# Designing a minibinder against YoeB

Endoribonuclease YoeB is the mRNA-cleaving toxin of a bacterial toxin-antitoxin system. The site addressed here combined a strand near its N terminus with a neighboring helical surface of aromatic, polar and charged side chains.

Target sequence: MKWKILIEDSAEKDLVRFRRRDRKLYTKCFDLIRDIAKDPRTGIGKPERLRYHAAESWSRRVSEEHRLIYWINSAEQTVIVTSCYSHYGEH

Starting minibinder, 90 residues: GIVINYENPDSLIFILYLFLGDIDSDKLEKIIEAVKKYGSSKDEEEKKVLLEDIKKRFKEILEDIEEEDEEEKKLISSMVNDYIEAAESR

A model of the two together, with the target as the first chain:
Amino acid sequence: MKWKILIEDSAEKDLVRFRRRDRKLYTKCFDLIRDIAKDPRTGIGKPERLRYHAAESWSRRVSEEHRLIYWINSAEQTVIVTSCYSHYGEH
Amino acid sequence: GIVINYENPDSLIFILYLFLGDIDSDKLEKIIEAVKKYGSSKDEEEKKVLLEDIKKRFKEILEDIEEEDEEEKKLISSMVNDYIEAAESR
Repeated sequence: MKWKILIEDSAEKDLVRFRRRDRKLYTKCFDLIRDIAKDPRTGIGKPERLRYHAAESWSRRVSEEHRLIYWINSAEQTVIVTSCYSHYGEH
Repeated sequence: GIVINYENPDSLIFILYLFLGDIDSDKLEKIIEAVKKYGSSKDEEEKKVLLEDIKKRFKEILEDIEEEDEEEKKLISSMVNDYIEAAESR
């Protein structure tokens, strides 16, 4: 059974920016999201647990410069995607 | 926010808009109409017919996408197929 994905407004804005400016990054973001829906803790993009967060937060590589940032709500079987435009911590 | 939930037909509509919002609007409107009918139907035979119609319409839309966008075609096809497989398993 696949995980539910919530793309927050901040990540949605990043995706719109990529779609307009770099379709390969846009495509990569959704490739990662599709893989996250299968298993948010393993898969493509070098998934990496982020320390010093209250929630179980992870990153995956979109490109050399950009990371997909998300956190896992295991109780609701939901993954919340918060950013895909910039490196962790830039907001 | 945007919700992708393979148990919810609205997620398929969102996926279609994300990738196909700038193609032939008539084809996009017709597949979305079919998805909406699928989601509101309580008749299992009607749902099977609608699901096959959705598959056919999606194949036609994929033929309109440029060959240089092959990676994007593979991705959207995979995401739509994930939804279809989940729907058929229910």

All structures and effects on binding described here came from computational prediction, not from experiments. Each step made one or more substitutions in the template, meaning the best design up to that point. Residues belong to the binder unless marked as target or YoeB residues.

## 1. Leu18 to Ala

Leu18, in helix 1, rested against target Tyr26 and Phe30, and its backbone hydrogen-bonded to target Arg19 and Tyr26. Applied to the starting design, Leu18 to Ala was predicted to favor binding strongly, and the variant became the template.

Ala18 kept both backbone bonds. Phe14 now reached target Phe30, although Ile2 lost its packing against target Ile7. The smaller side chain may have let helix 1 settle more comfortably against the aromatic surface.

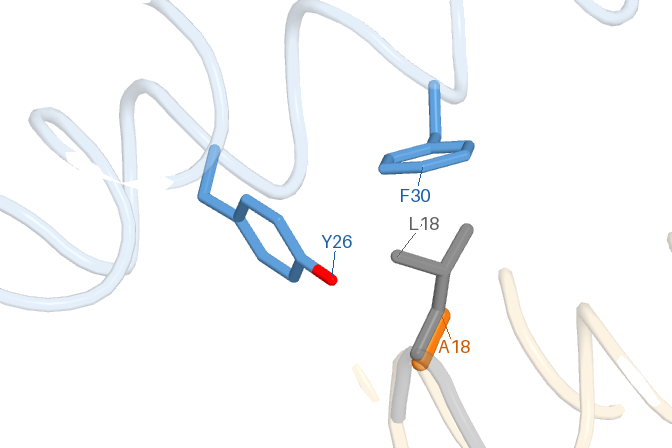
Leu18 to Ala beside target Tyr26 and Phe30, with the old side chain gray, the new one orange and target residues blue. In every panel, a dashed line is a polar contact in that particular model; a bond that most other predictions lack is treated as absent in the text.

## 2. Asp82 to Ser

Asp82, in helix 4, formed a salt bridge with target Arg34. Against YoeB, the Ser82 form performed far worse than the template in the prediction and was dropped.

Serine made no lasting contact. Being short and neutral, it probably could not replace the charge pair, and new packing of Ile4 against target Ile7 did not compensate.

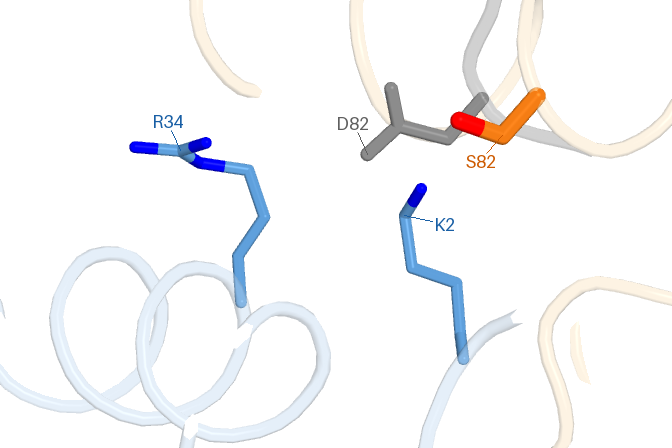
Asp82 to Ser near target Lys2 and Arg34.

## 3. Glu72 to Gln

Glu72, also in helix 4, formed a salt bridge with target Arg23. Compared with the template, Glu72 to Gln gave weaker predicted binding and was not kept.

Gln72 only grazed target Arg23 and Thr27. The backbone bond from Phe19 to target Arg23 also disappeared, as did Met79's packing against target Phe30. Because glutamine is about the size of glutamate, the missing charge was the likely cause.

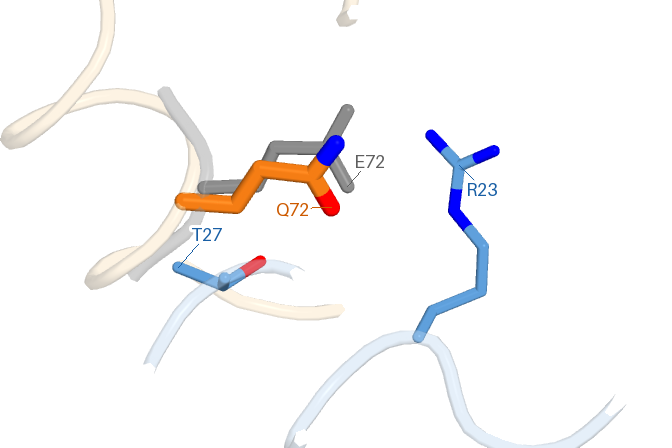
Glu72 to Gln with target Arg23 and Thr27.

## 4. Met79 to Ala

Met79 extended from helix 4 onto target Phe30 and Arg34. Applied to the template, Met79 to Ala strongly disfavored modelled binding, so methionine stayed.

Ala79 scarcely reached target Arg34. Tyr6 gained contact with that arginine, while Asp22 lost its salt bridge to target Arg19. A methyl group was probably too small to fill this part of the interface.

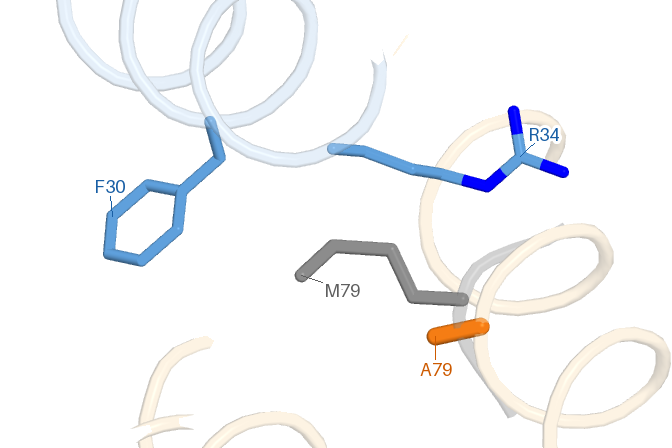
Met79 to Ala beside target Phe30 and Arg34.

## 5. Val3 to Ile, Ile4 to Asp and Glu72 to Pro

In strand 1, Val3 brushed target Ile5 and Leu6, and Ile4 paired backbone to backbone with target Ile5. Glu72 bridged to target Arg23. The triple variant was computed to perform far worse than the template and was discarded.

It could not be placed reliably on YoeB. A charge beside the hydrophobic strand residues or a proline in helix 4 could each have been disruptive, but their effects were not separated.

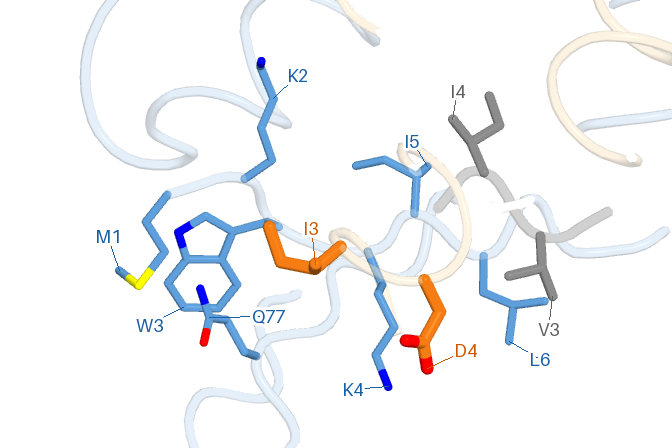
Ile4 to Asp and Val3 to Ile near target Lys4, Ile5 and Leu6, with the variant laid onto the earlier design's pose.

## 6. Glu72 to Arg

This substitution reversed the charge of the glutamate paired with target Arg23. Relative to the template, predicted binding was much weaker, and Glu72 remained.

Arg72 sat close to target Arg23. Phe19 gained packing against target Thr27, but Ala18, Phe19 and Asp22 lost polar links to target Tyr26, Arg23 and Arg19, respectively. Repulsion between the arginines plausibly explains why this cost more than neutral glutamine had.

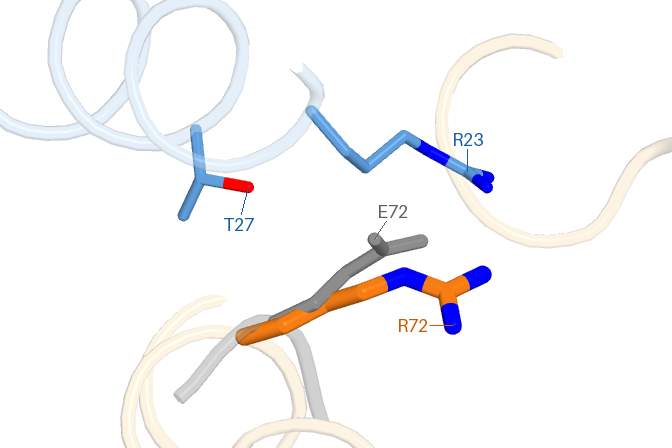
Glu72 to Arg with target Arg23 and Thr27.

## 7. Asp22 to Glu, Glu72 to Asp and Leu75 to Lys

Loop residue Asp22 paired with target Arg19, and Glu72 with target Arg23. Leu75, in helix 4, lay across target Thr27, Phe30 and Asp31. Together, the substitutions were predicted to disfavor binding heavily, and none was kept.

No dependable binding arrangement emerged. Lysine may have been ill suited to the surface around target Phe30, or the altered lengths of the acids may have upset their salt bridges.

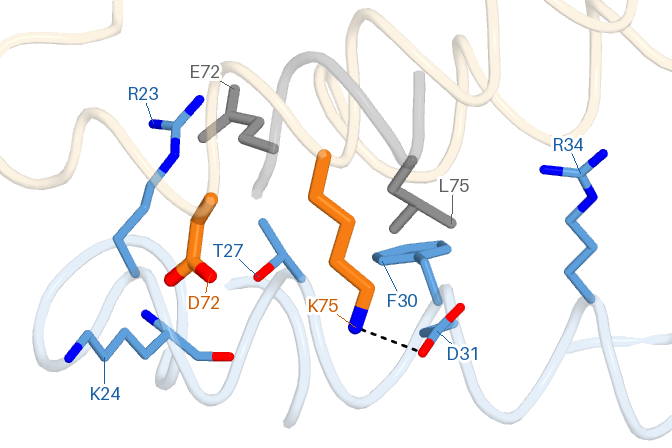
Leu75 to Lys and Glu72 to Asp near target Arg23, Thr27, Phe30 and Asp31.

## 8. Met79 to Tyr

Met79 still lay against target Phe30 and Arg34. In the model, the Tyr79 form performed better than the template and replaced it.

Tyrosine preserved both packing contacts and added hydrogen bonds to the backbone of the same two target residues. Its ring probably supplied the bulk that alanine had lacked, with the hydroxyl providing a polar anchor.

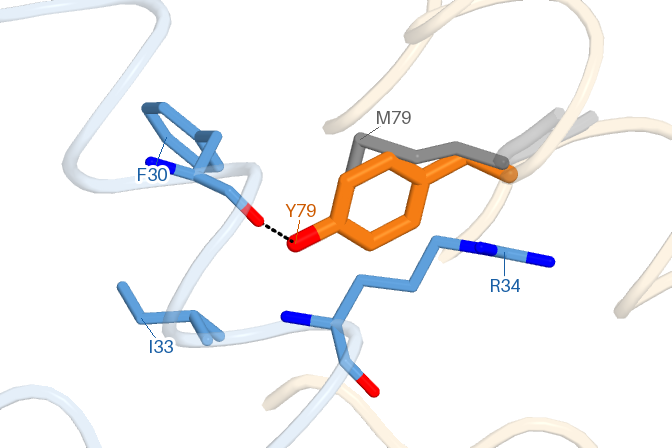
Met79 to Tyr beside target Phe30, Ile33 and Arg34.

## 9. Tyr6 to Trp

Tyr6, in the loop after strand 1, leaned on target Lys2. Set against the template, Tyr6 to Trp was about equivalent in predicted binding and was not adopted.

Trp6 contacted target Ala37 instead, apparently exchanging one contact for another of similar value.

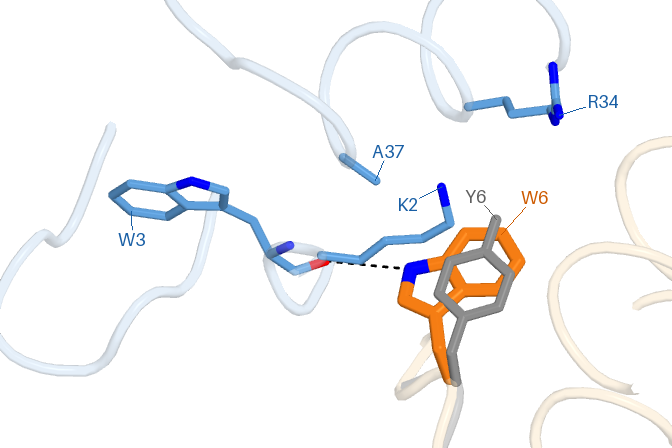
Tyr6 to Trp among target Lys2, Trp3, Arg34 and Ala37.

## 10. Phe19 to Met, Glu72 to Ile and Tyr79 to Asn

Phe19, in helix 1, packed against target Tyr26 and Phe30. Its backbone and the Glu72 side chain both held target Arg23, while Tyr79 engaged target Phe30 and Arg34. Applied to the template, this set sharply disfavored computed binding and was rejected.

Met19 retained only target Phe30, Ile72 touched target Arg23 without a charge pair, and Asn79 hardly reached target Arg34. Asp22 also lost its bridge to target Arg19. The losses probably added up, though no single substitution could be blamed.

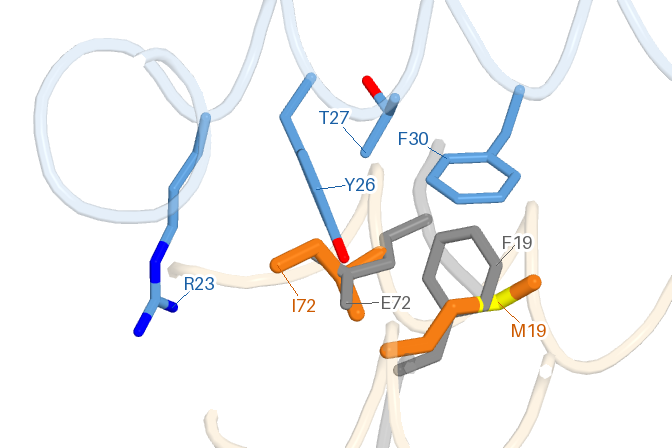
Phe19 to Met and Glu72 to Ile with target Arg23, Tyr26, Thr27 and Phe30.

## 11. Gly1 to Lys

The N-terminal Gly1 made a backbone hydrogen bond to target Asp9. The Lys1 form was predicted to perform on a par with the template, which stayed unchanged.

Lysine kept that bond and added packing against target Leu6. A contact at a potentially mobile chain end may contribute little.

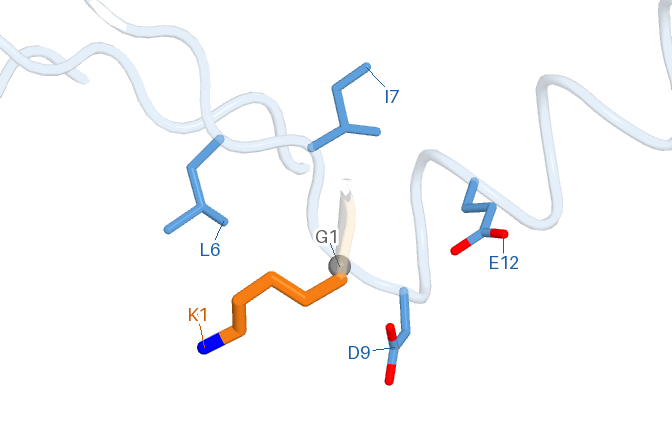
Gly1 to Lys near target Leu6, Ile7, Asp9 and Glu12.

## 12. Phe19 to Arg

The Phe19 ring sat against target Tyr26 and Phe30, with its backbone bonded to target Arg23. Compared with the template, Phe19 to Arg gave far weaker modelled binding and was dropped.

The variant had no well-defined position on YoeB. Arginine probably matched the aromatic patch poorly and would have brought positive charge near target Arg23.

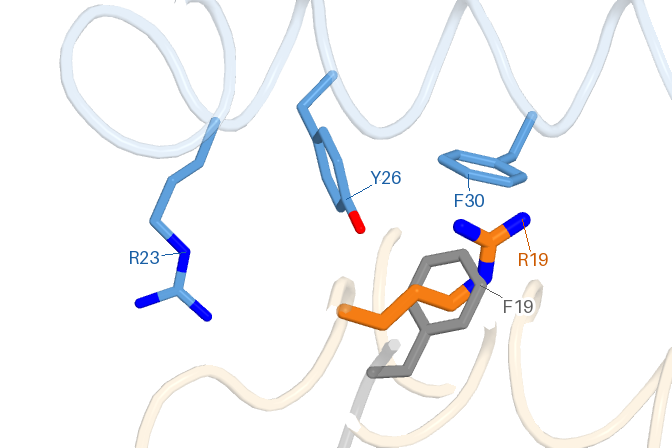
Phe19 to Arg beside target Arg23, Tyr26 and Phe30.

## 13. Asp26 to Pro, Leu75 to Val and Ser78 to Gly

Asp26, in helix 2, had no consistent contact with YoeB. In helix 4, Leu75 covered target Thr27, Phe30 and Asp31, and Ser78 touched target Arg34. The combination favored binding in the prediction, and all three substitutions entered the template.

Pro26 likewise made no consistent contact, Val75 kept leucine's partners, and the Gly78 backbone hydrogen-bonded to target Arg34. Phe19 also gained packing against target Thr27. Smaller side chains may have let helix 4 approach more closely, but the gain could be assigned only to the set.

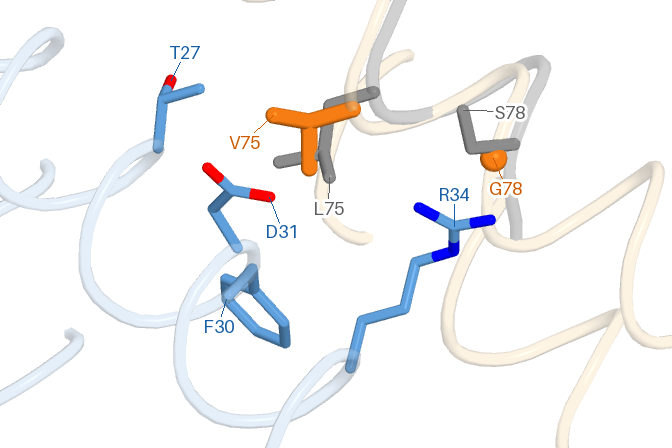
Leu75 to Val and Ser78 to Gly with target Thr27, Phe30, Asp31 and Arg34.

## 14. Ile4 to Met, Phe19 to Gly and Tyr79 to Arg

Ile4 paired with and packed against target Ile5. Phe19 covered target Tyr26, Thr27 and Phe30, and Tyr79 held target Phe30 and Arg34. Against YoeB, this form was computed to perform much worse than the template and was set aside.

Its placement was too uncertain to assign contacts. Removing two rings from around target Phe30 was a plausible cause, although Met4 may also have contributed.

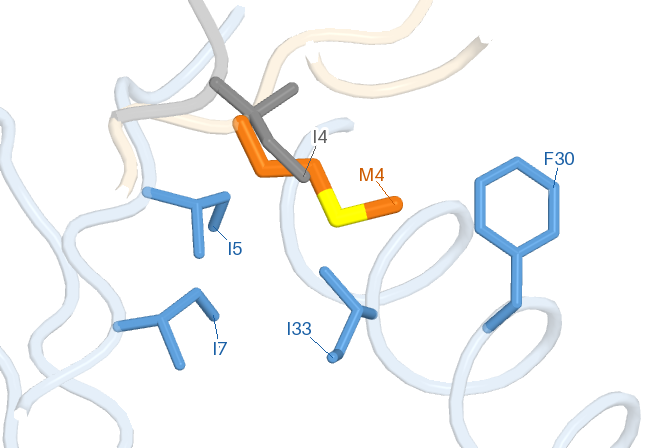
Ile4 to Met among target Ile5, Ile7, Phe30 and Ile33.

## 15. Gly1 to Pro

Gly1 contacted target Asp9 through its backbone. Relative to the template, Gly1 to Pro gave roughly equivalent predicted binding, and glycine was retained.

Pro1 lost the hydrogen bond and rested against target Leu6. Together with step 11, this suggested a tolerant position.

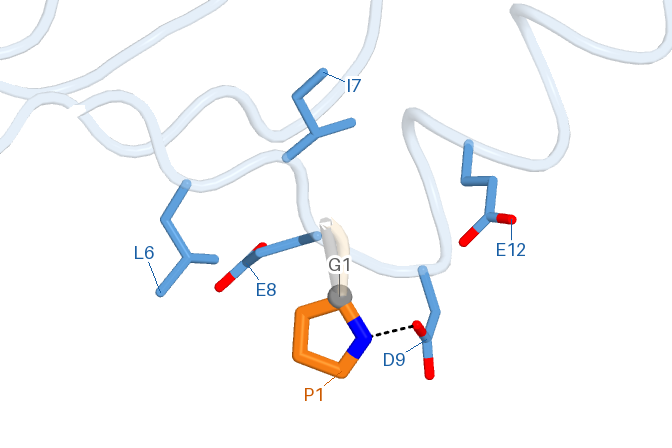
Gly1 to Pro near target Leu6, Asp9 and Glu12.

## 16. Asn8 to Asp, Glu71 to Asp and Glu72 to Gln

Loop residue Asn8 had no regular partner on YoeB. In helix 4, Glu71 lay near the like-charged target Asp31, and Glu72 bridged to target Arg23. Applied to the template, the substitutions were about neutral for modelled binding and were not carried forward.

Asp8 found no partner, Asp71 skimmed target Thr27, and Gln72 only brushed target Arg23 and Thr27. Phe19 lost its links to target Arg23 and Tyr26. The contacts did not fully explain why Gln72 was tolerated here but not in step 3. Reduced repulsion from target Asp31 may have offset the loss, or the newer template may have depended less on that bridge.

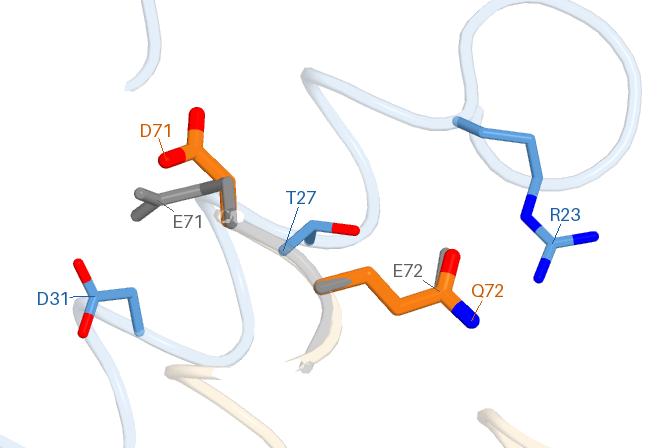
Glu72 to Gln and Glu71 to Asp with target Arg23, Thr27 and Asp31.

## 17. Phe19 to Glu

Phe19 lay against target Tyr26, Thr27 and Phe30 and bonded to target Arg23 through its backbone. The Glu19 form performed far worse than the template in the prediction and was discarded.

Only the backbone bond survived, and Ile2 lost its packing against target Ile7. Since both charges had fared badly at this position, the loss of the ring was the likely common cause.

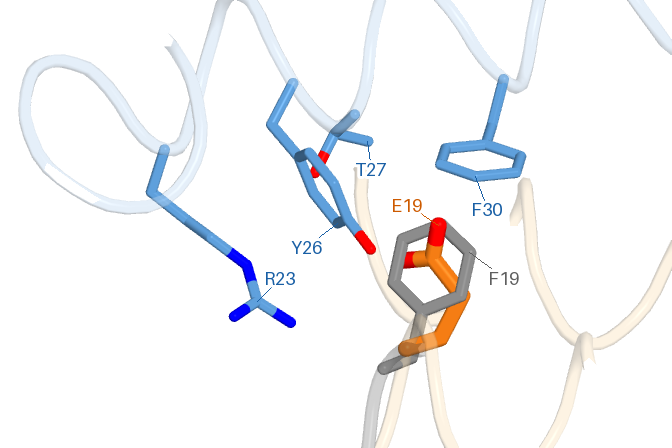
Phe19 to Glu beside target Arg23, Tyr26, Thr27 and Phe30.

## The resulting design

The best design was the template from step 13, carrying Leu18 to Ala, Asp26 to Pro, Leu75 to Val, Ser78 to Gly and Met79 to Tyr. Its predicted binding was far better than that of the starting design, and its interface was modelled with confidence.

Final sequence: GIVINYENPDSLIFILYAFLGDIDSPKLEKIIEAVKKYGSSKDEEEKKVLLEDIKKRFKEILEDIEEEDEEEKKVISGYVNDYIEAAESR

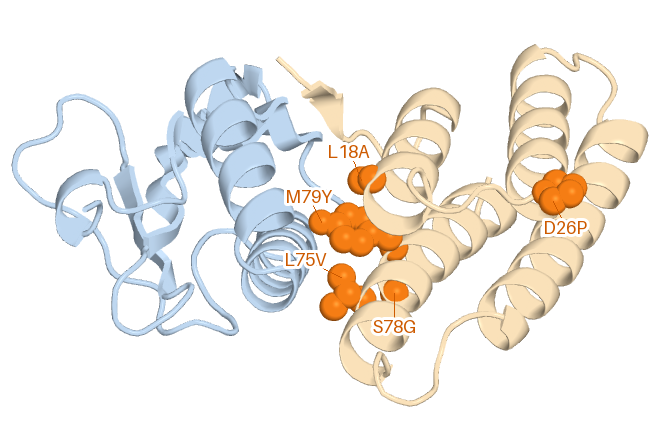
The final complex, with YoeB pale blue, the binder pale orange and side chains that differ from the start as orange spheres.

## What YoeB wants from a binder

The predictions favored nonpolar packing around target Phe30, with an aromatic ring at binder position 19 and a bulky residue, preferably tyrosine, at 79. Small residues suited the nearby positions: alanine at 18 and, tested only together with Pro26, valine at 75 and glycine at 78. Ile2 and Ile4 supplied backbone pairing with the target strand, while positions 1 and 6 tolerated the changes tried.

The favored designs also met the target's arginines with acids. Asp82 opposite target Arg34 had the clearest support, and the value of Glu72 opposite target Arg23 appeared to depend on context. Asp22 bridged target Arg19 and Arg23 in the final design but was never varied alone. The predictions argued against a charge at binder position 19, a positive charge at 72, a very small side chain at 79 and removal of the acid at 82.